Side chains at the interface of a minibinder for a HutD family protein

The target was a HutD family protein from Burkholderiales, possibly just one domain of it. The site was a patch of strands and neighbouring loops, with a mix of hydrophobic and basic side chains.

Target sequence: MKWWIRNLVDCTPQAWSNGGGITCEIAAWPRQGDWQWRVSVARIDRDGPFSDFPGVQRWFAVLEGEGVELVWPNKKALMGGRDTPLLFFGSPPCDARLLAGPTLDFNLMARGLHGKLIRHQHIGIQVPWPAKAHIGVFACTDSSWSIDTETLTLGKYQLAWTISNEPIPWQWLYGEALVFVLCREVTE

Starting binder, 65 residues: KLSLKEIFEVFKQQFQVAMFGFEVELEEALASGDEEALKEPLEEFEEEFEEFLKKFEEYVKEHLE

Structure prediction before any mutation:
């Protein structure tokens, strides 16, 4: 099984046009053309709106900082470190309101694919990943897992991702990570 | 050491992944049009769910100690 590895420290930061933060794209699939999923890490330096992504599902999790409030016209969500990732639509855009200084935040976006993003910890319950899934592991601390006799290890803020052919039993060994599983949407 | 609330949240997230994988497997079996194709996904899910509950019980019991 092949895993692609990307490191946050190797990614080129892109400043926001409004000057309120930076974004580093970690990976996108497909690599060419219009992506169906995209992983990025952003630093929010001041209050302001998120970009508009019509037709996109988005997951957001705080990696560092004291937290941020995400605000829509009729709802809001308070996000701190270690909170469960928040799923929302990429449109309409929300406003970000920092609680106390900048945050570093993980983002997953998808279109044409759907699934889950979770925080995975050292608790020993794992279910097999489904067949024909895009699977990603983003290490929040040094992290390791095994599949059969193979062991994979990531340093902090590395992403490993793969596309499965068959259901994949796996065993978490140590660390904390954000794990996503995405499958094609059934359109009919 | 996790609080009871944290234990519930971790297990809820794991269950959501399991349900998602099960939904995908069922949808593929239904699309095949073969009724027998449903048996294996349903049996596998039942086994996985029982193991999930066993692990959850173990963690809750450790919290009481």
């Amino acid at each position: 099984m092949k895993w692609w590895i990307r490191n946050l420290v190797d990614c080129t930061p892109q400043a926001w046009s409004n000057g309120g933060g930076i974004t580093c794209e970690i990976a996108a699939w497909p690599r060419q053309g219009d992506w169906q999923w995209r992983v990025s890490v952003a630093r929010i330096d001041r209050d302001g709106p998120f970009s508009d992504f019509p037709g996109v599902q988005r997951w957001f999790a705080v990696l560092e900082g004291e937290g941020v409030e995400l605000v829509w016209p009729n709802k809001k969500a308070l996000m701190g470190g270690r909170d469960t990732p928040l799923l929302f639509f990429g449109s309409p855009p929300c406003d970000a309101r920092l609680l106390a200084g900048p945050t570093l935040d993980f983002n997953l976006m998808a279109r044409g694919l759907h699934g889950k993003l979770i925080r995975h910890q050292h608790i020993g319950i794992q279910v097999p990943w489904p067949a024909k899934a895009h699977i990603g592991v983003f290490a929040c601390t040094d992290s390791s897992w095994s599949i059969d006799t193979e062991t994979l290890t990531l340093g902090k803020y590395q992403l490993a991702w793969t596309i499965s052919n068959e259901p994949i039993p796996w065993q978490w060994l140590y660390g904390e990570a954000l794990v996503f599983v995405l499958c094609r949407e059934v359109t009919e | 050491k996790l609080s009871l609330k944290e234990i519930f949240e971790v297990f809820k997230q794991q269950f959501q992944v399991a349900m998602f994988g099960f939904e995908v497997e069922l949808e593929e079996a239904l699309a095949s049009g073969d009724e027998e194709a449903l048996k294996e996904p349903l049996e596998e899910f039942e086994e996985e769910f029982e193991e999930f509950l066993k692990k959850f019980e173990e963690y809750v019991k450790e919290h009481l100690e």

All structures and binding outcomes here were computed, not measured. At the start, the binder's helix 1 lay across the target's strands, around K116, I118 and V127, while helix 2 met target I125 and P128. Each candidate was made from the reference, the best design up to then, and compared with it.

1. Q13->R and E27->Q in helix 1, with E48->R in helix 2, were predicted to impair binding. Q13 had rested on target T84 and I118 and hydrogen-bonded to the R119 backbone, while E27 had met target V186 and E48 target P128. The candidate had no reliable pose. Added positive charge may have suited this partly basic site poorly, but no swap was tested separately.

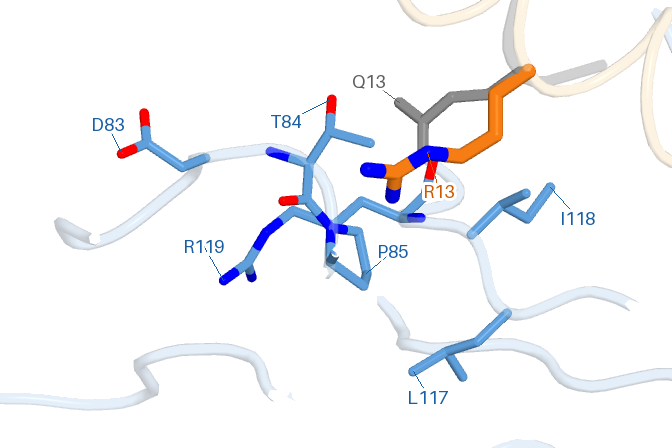
Q13->R overlaid on the reference pose near target T84, I118 and R119, with the old side chain gray, the new one orange and target residues blue. Each close-up shows one of several predicted models, with close polar atoms joined by dashes; the text goes by what most predictions agree on, which may be fewer bonds.

2. With K55->A and Y59->R, both in helix 2, predicted affinity was lower. K55 had lain against target I125, and Y59 had grazed the loop from H122 to G124. The calculation could not place the candidate with confidence. Losing lysine's long stem, tyrosine's ring or both may have left that loop poorly covered.

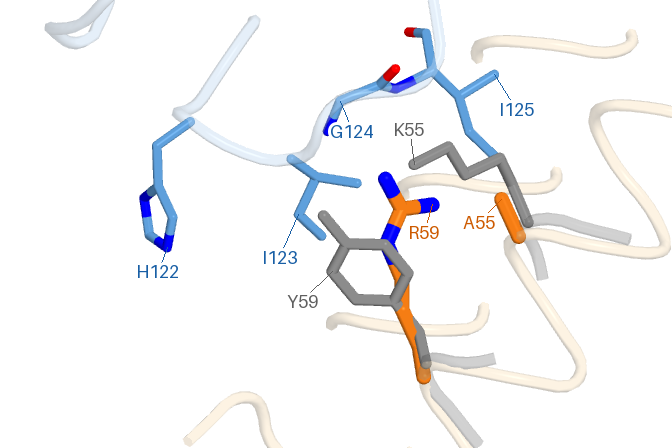
Y59->R and K55->A overlaid on the reference pose beside target H122 to I125.

3. F11->H, F20->L and E28->L, all in helix 1, were disfavored by the calculation. F11 had only brushed target I125, and E28 target K132, whereas F20 had spread over target H114, G115, K116, V181 and C183. No dependable pose remained. F20 was the natural suspect, since leucine offers less surface than a flat ring, though it was never changed alone.

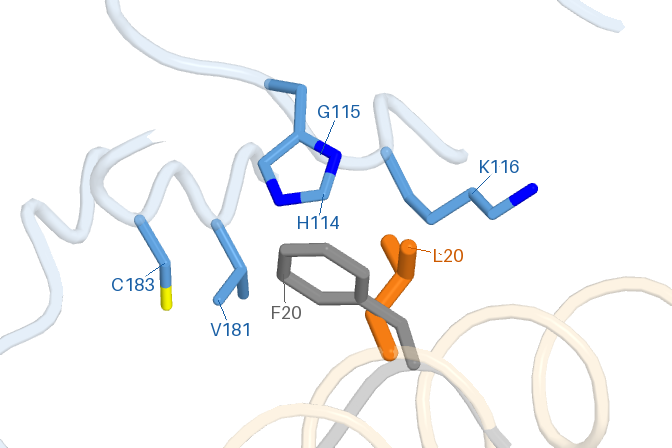
F20->L overlaid on the reference pose among target H114, G115, K116, V181 and C183.

4. The helix 1 pair Q14->E and E28->K gave a candidate expected to be a weaker binder, with an uncertain placement. Q14 had hydrogen-bonded to target H120, and glutamate keeps its length but loses the amide donor. The other swap put a positive charge where the binder had skimmed target K132. Either could have been responsible.

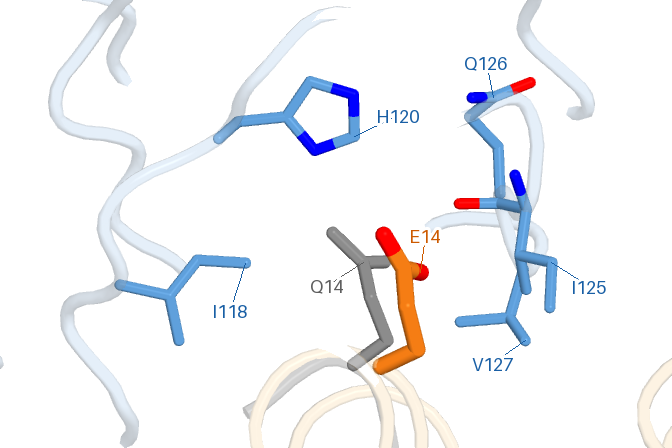
Q14->E overlaid on the reference pose near target H120, I125 and V127.

5. After F11->L and A18->P in helix 1, the modelled interface deteriorated. A18 had sat against target V127, with F11 at the fringe of target I125, and the new pose was too uncertain to read. Proline lacks the backbone NH that a helix needs, so distortion of helix 1 was a plausible cause.

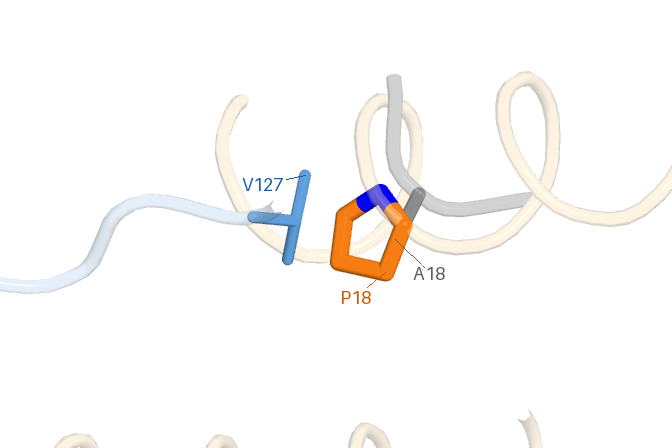
A18->P overlaid on the reference pose next to target V127.

6. E9->I in helix 1 and K55->Q in helix 2 left predicted affinity about the same. Isoleucine could not keep E9's hydrogen bond to target T84 and merely brushed it. Q55 skimmed target G124, I125 and Q126, where lysine had pressed on I125, and binder Q16 slipped off target K116. These contacts therefore seemed dispensable, and the starting design remained the reference.

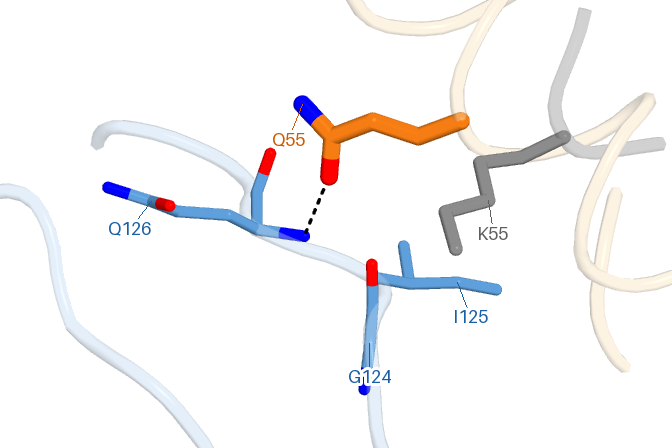
K55->Q beside target G124, I125 and Q126.

7. On its own, Q13->T in helix 1 was predicted to impair binding, and no convincing pose was found. The shorter threonine presumably could not reproduce glutamine's contact with target T84 and I118 or its hydrogen bond to the R119 backbone. This version of the binder appeared to depend on that reach.

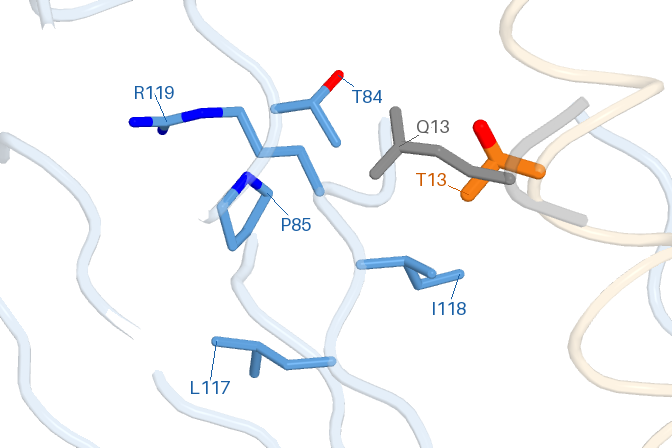
Q13->T near target T84, I118 and R119.

8. A18->L, a single swap in helix 1, was favored by the calculation and became the reference. Alanine had packed against target V127, yet the larger leucine only grazed it, so the contacts did not explain the gain. Leucine suits both a helix and nonpolar surroundings, and it may have helped the binder settle slightly differently.

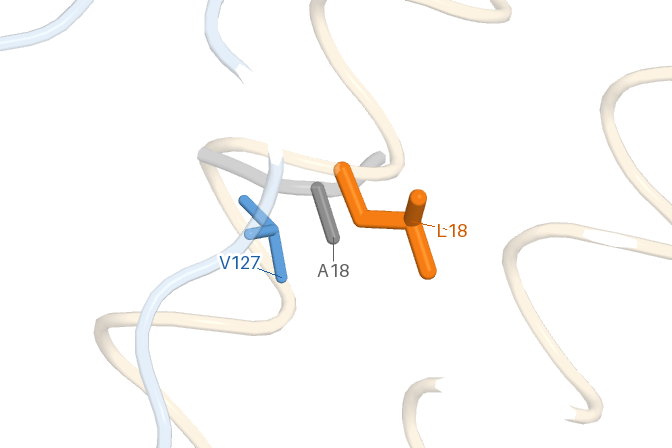
A18->L next to target V127.

9. Predicted affinity was lower with V10->N, Q13->S and V24->T in helix 1. In the reference, V10 had covered target H122 and I125, V24 had met target C183, and Q13 had kept its contact with target I118 and its bond to the R119 backbone. The candidate lacked a trustworthy pose. Making two nonpolar contacts polar while shortening Q13 offered several possible causes.

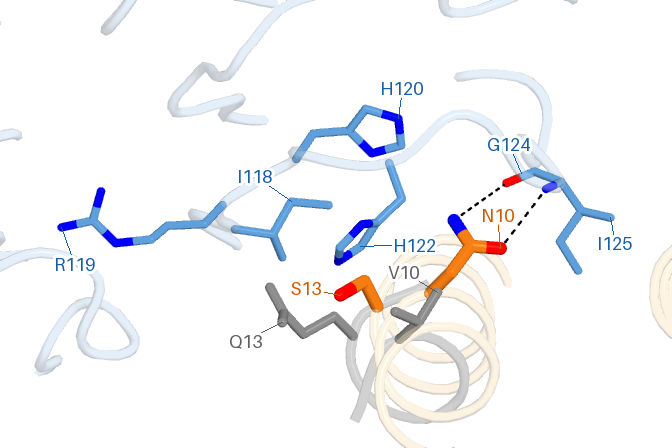
V10->N and Q13->S near target I118, R119, H122 and I125.

10. E28->Q in helix 1 and F56->K in helix 2 were disfavored by the calculation. E28 had been in faint contact with target K132 and V186, while F56 had leaned on target I125. With no credible pose to inspect, the likelier explanation was that a charged lysine made a poor substitute for an aromatic ring against isoleucine.

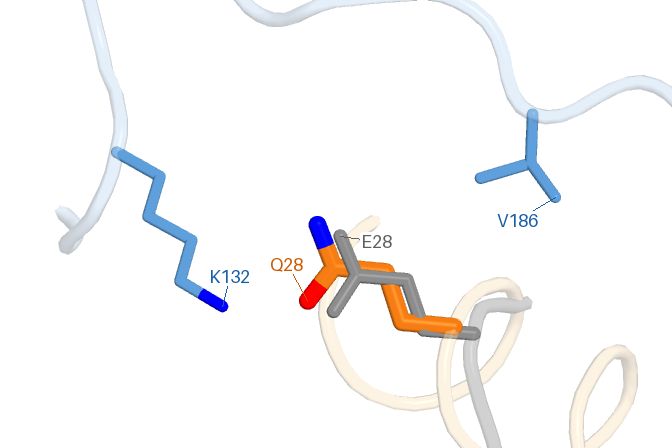
E28->Q near target K132 and V186.

11. Q13->E alone, in helix 1, was expected to give a weaker binder, and its position on the target was unresolved. Glutamate is long enough to reach target I118, but it cannot donate a hydrogen bond and is costly to bury. That suggested length alone was not enough while position 13 sat against the target's R119 backbone.

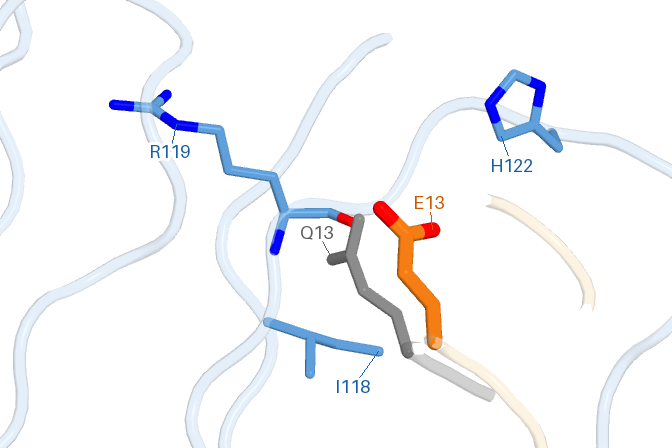
Q13->E near target I118, R119 and H122.

12. With V17->I and G21->T in helix 1, the modelled interface improved. I17 kept valine's contacts with target I118 and V127 and extended to K116. T21 packed against target P130, which glycine had hardly reached. Both swaps added a little bulk and probably filled spare room, though their shares could not be separated. Both were carried forward.

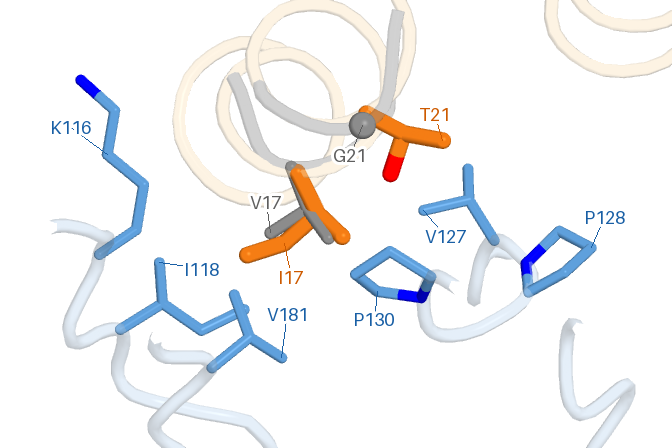
V17->I and G21->T facing target K116, I118, V127 and P130.

13. Q14->D and E27->R in helix 1 were predicted to improve binding, giving a new reference. Q14 had bonded to target H120 and rested on I125 and Q126. D14 stayed against I125 and bonded to its backbone instead, a role that suits a short acceptor. Position 27 moved from target V186 to H114.

Elsewhere, binder L2 and E6 gained contact with target H122, and V10 with target G124. Binder I17 left target K116, and Y59 lost a hydrogen bond to target H122. Such scattered changes suggested a small shift of the whole binder, attributable to neither swap alone.

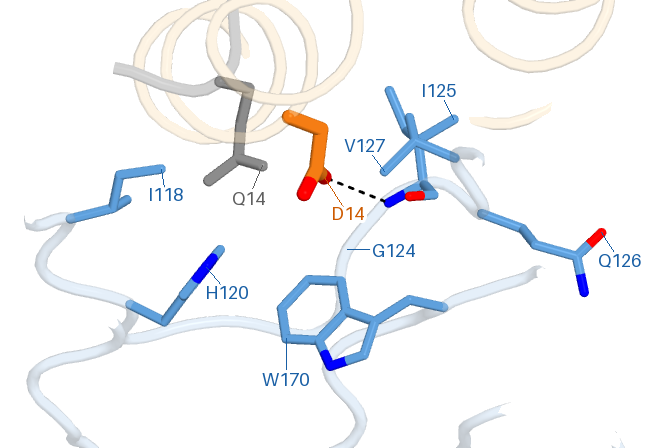
Q14->D near target H120, I125 and Q126.

14. I17->T and L18->N in helix 1 made predicted affinity far lower. By then I17 was nestled against target I118, V127 and W129, and L18 against target P128. The candidate could not be placed reliably. Putting smaller, polar side chains on this hydrophobic patch probably removed the centre of the interface.

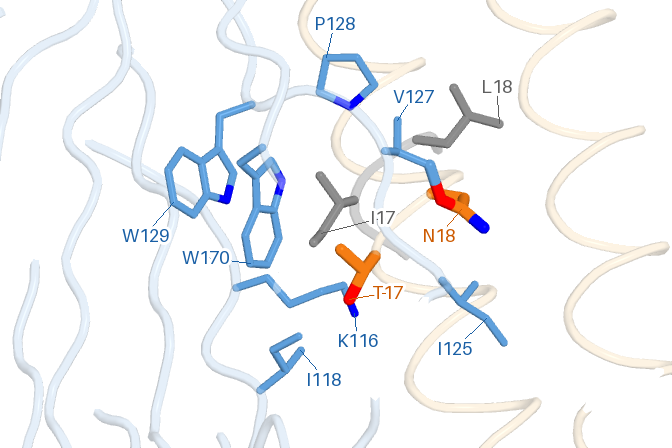
I17->T and L18->N facing target I118, V127, P128 and W129.

15. Q13->T in helix 1, with E48->W and K55->D in helix 2, was favored by the calculation, and all three were kept. W48 took over glutamate's contact with target P128, offering an aromatic face well suited to proline. D55 only skimmed target I125, giving up lysine's packing there and its hydrogen bonds to target Q126. Binder T21 gained contact with target P128 and W129, and E23 bonded to target H114.

T13 just grazed target I118, R119 and H120, where glutamine had packed on I118. The same swap had been disfavored in candidate 7, but Q13 had since lost its bond to the R119 backbone. It may have become expendable, or the other swaps may have covered its cost.

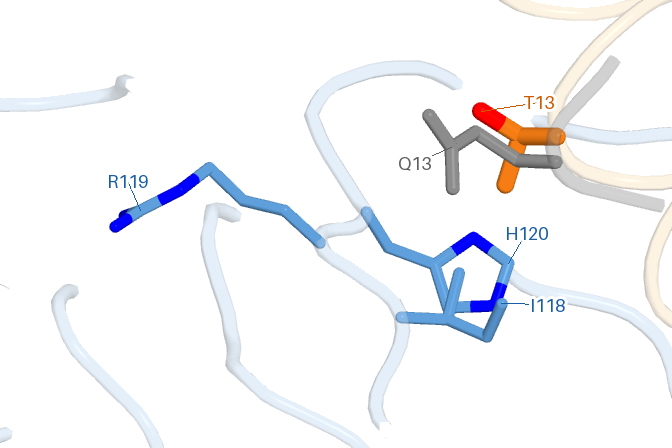
Q13->T near target I118, R119 and H120.

16. K39->D and Y59->H in helix 2 caused the modelled interface to deteriorate. Position 39 had no lasting target contact in either form. Y59 had bonded to the backbone of target I123 and covered I123, G124 and I125, whereas the shorter histidine only brushed I123 and I125. Binder W48 gained contact with target Q126, V127 and P169, but E23 and R27 lost target H114, and F56 lost target I125. Losing the tyrosine was the likelier cause, and neither swap was kept.

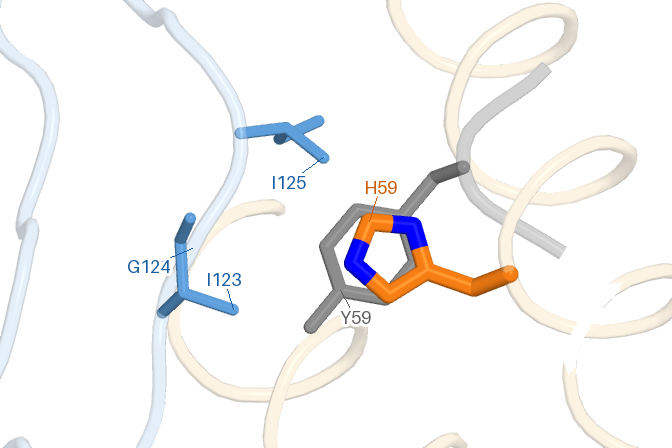
Y59->H beside target I123, G124 and I125.

The best design was candidate 15, which had a confidently modelled interface and was expected to be a far stronger binder than the start. It carried Q13->T, Q14->D, V17->I, A18->L, G21->T, E27->R, E48->W and K55->D.

Final binder: KLSLKEIFEVFKTDFQILMFTFEVELREALASGDEEALKEPLEEFEEWFEEFLKDFEEYVKEHLE

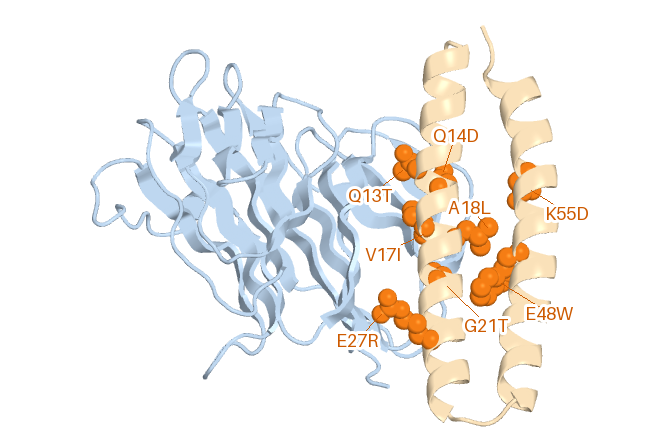
The whole final complex, with the target pale blue, the binder pale orange and side chains that differ from the start as orange spheres.

For this target, the predictions favored a hydrophobic centre on helix 1: I17 against target I118, V127 and W129, L18 against target P128, and an aromatic F20 over target H114 to K116, P130, V181 and C183. Beside it, the preferred design had a small nonpolar V24 on target P130 and C183, and compact polar groups bonding to target backbone, D14 to I125 and T21 to P128. Binder E23 and R27 met target H114 at the edge.

The favored design also covered the target loop from H122 to I125, using binder L2, E6, V10, F52, F56, Y59 and H63, and set W48 on target P128. Tyrosine at 59 supplied both a ring and a backbone hydrogen bond.

The calculations argued against polar swaps at binder positions 10, 17, 18 and 24, proline within helix 1, and loss of the large aromatics at 20, 56 and 59, although all of these were tested only in combination. Positions 9 and 55 appeared more forgiving, and glutamine at 13 seemed worth keeping for as long as it bonded to the target's R119 backbone.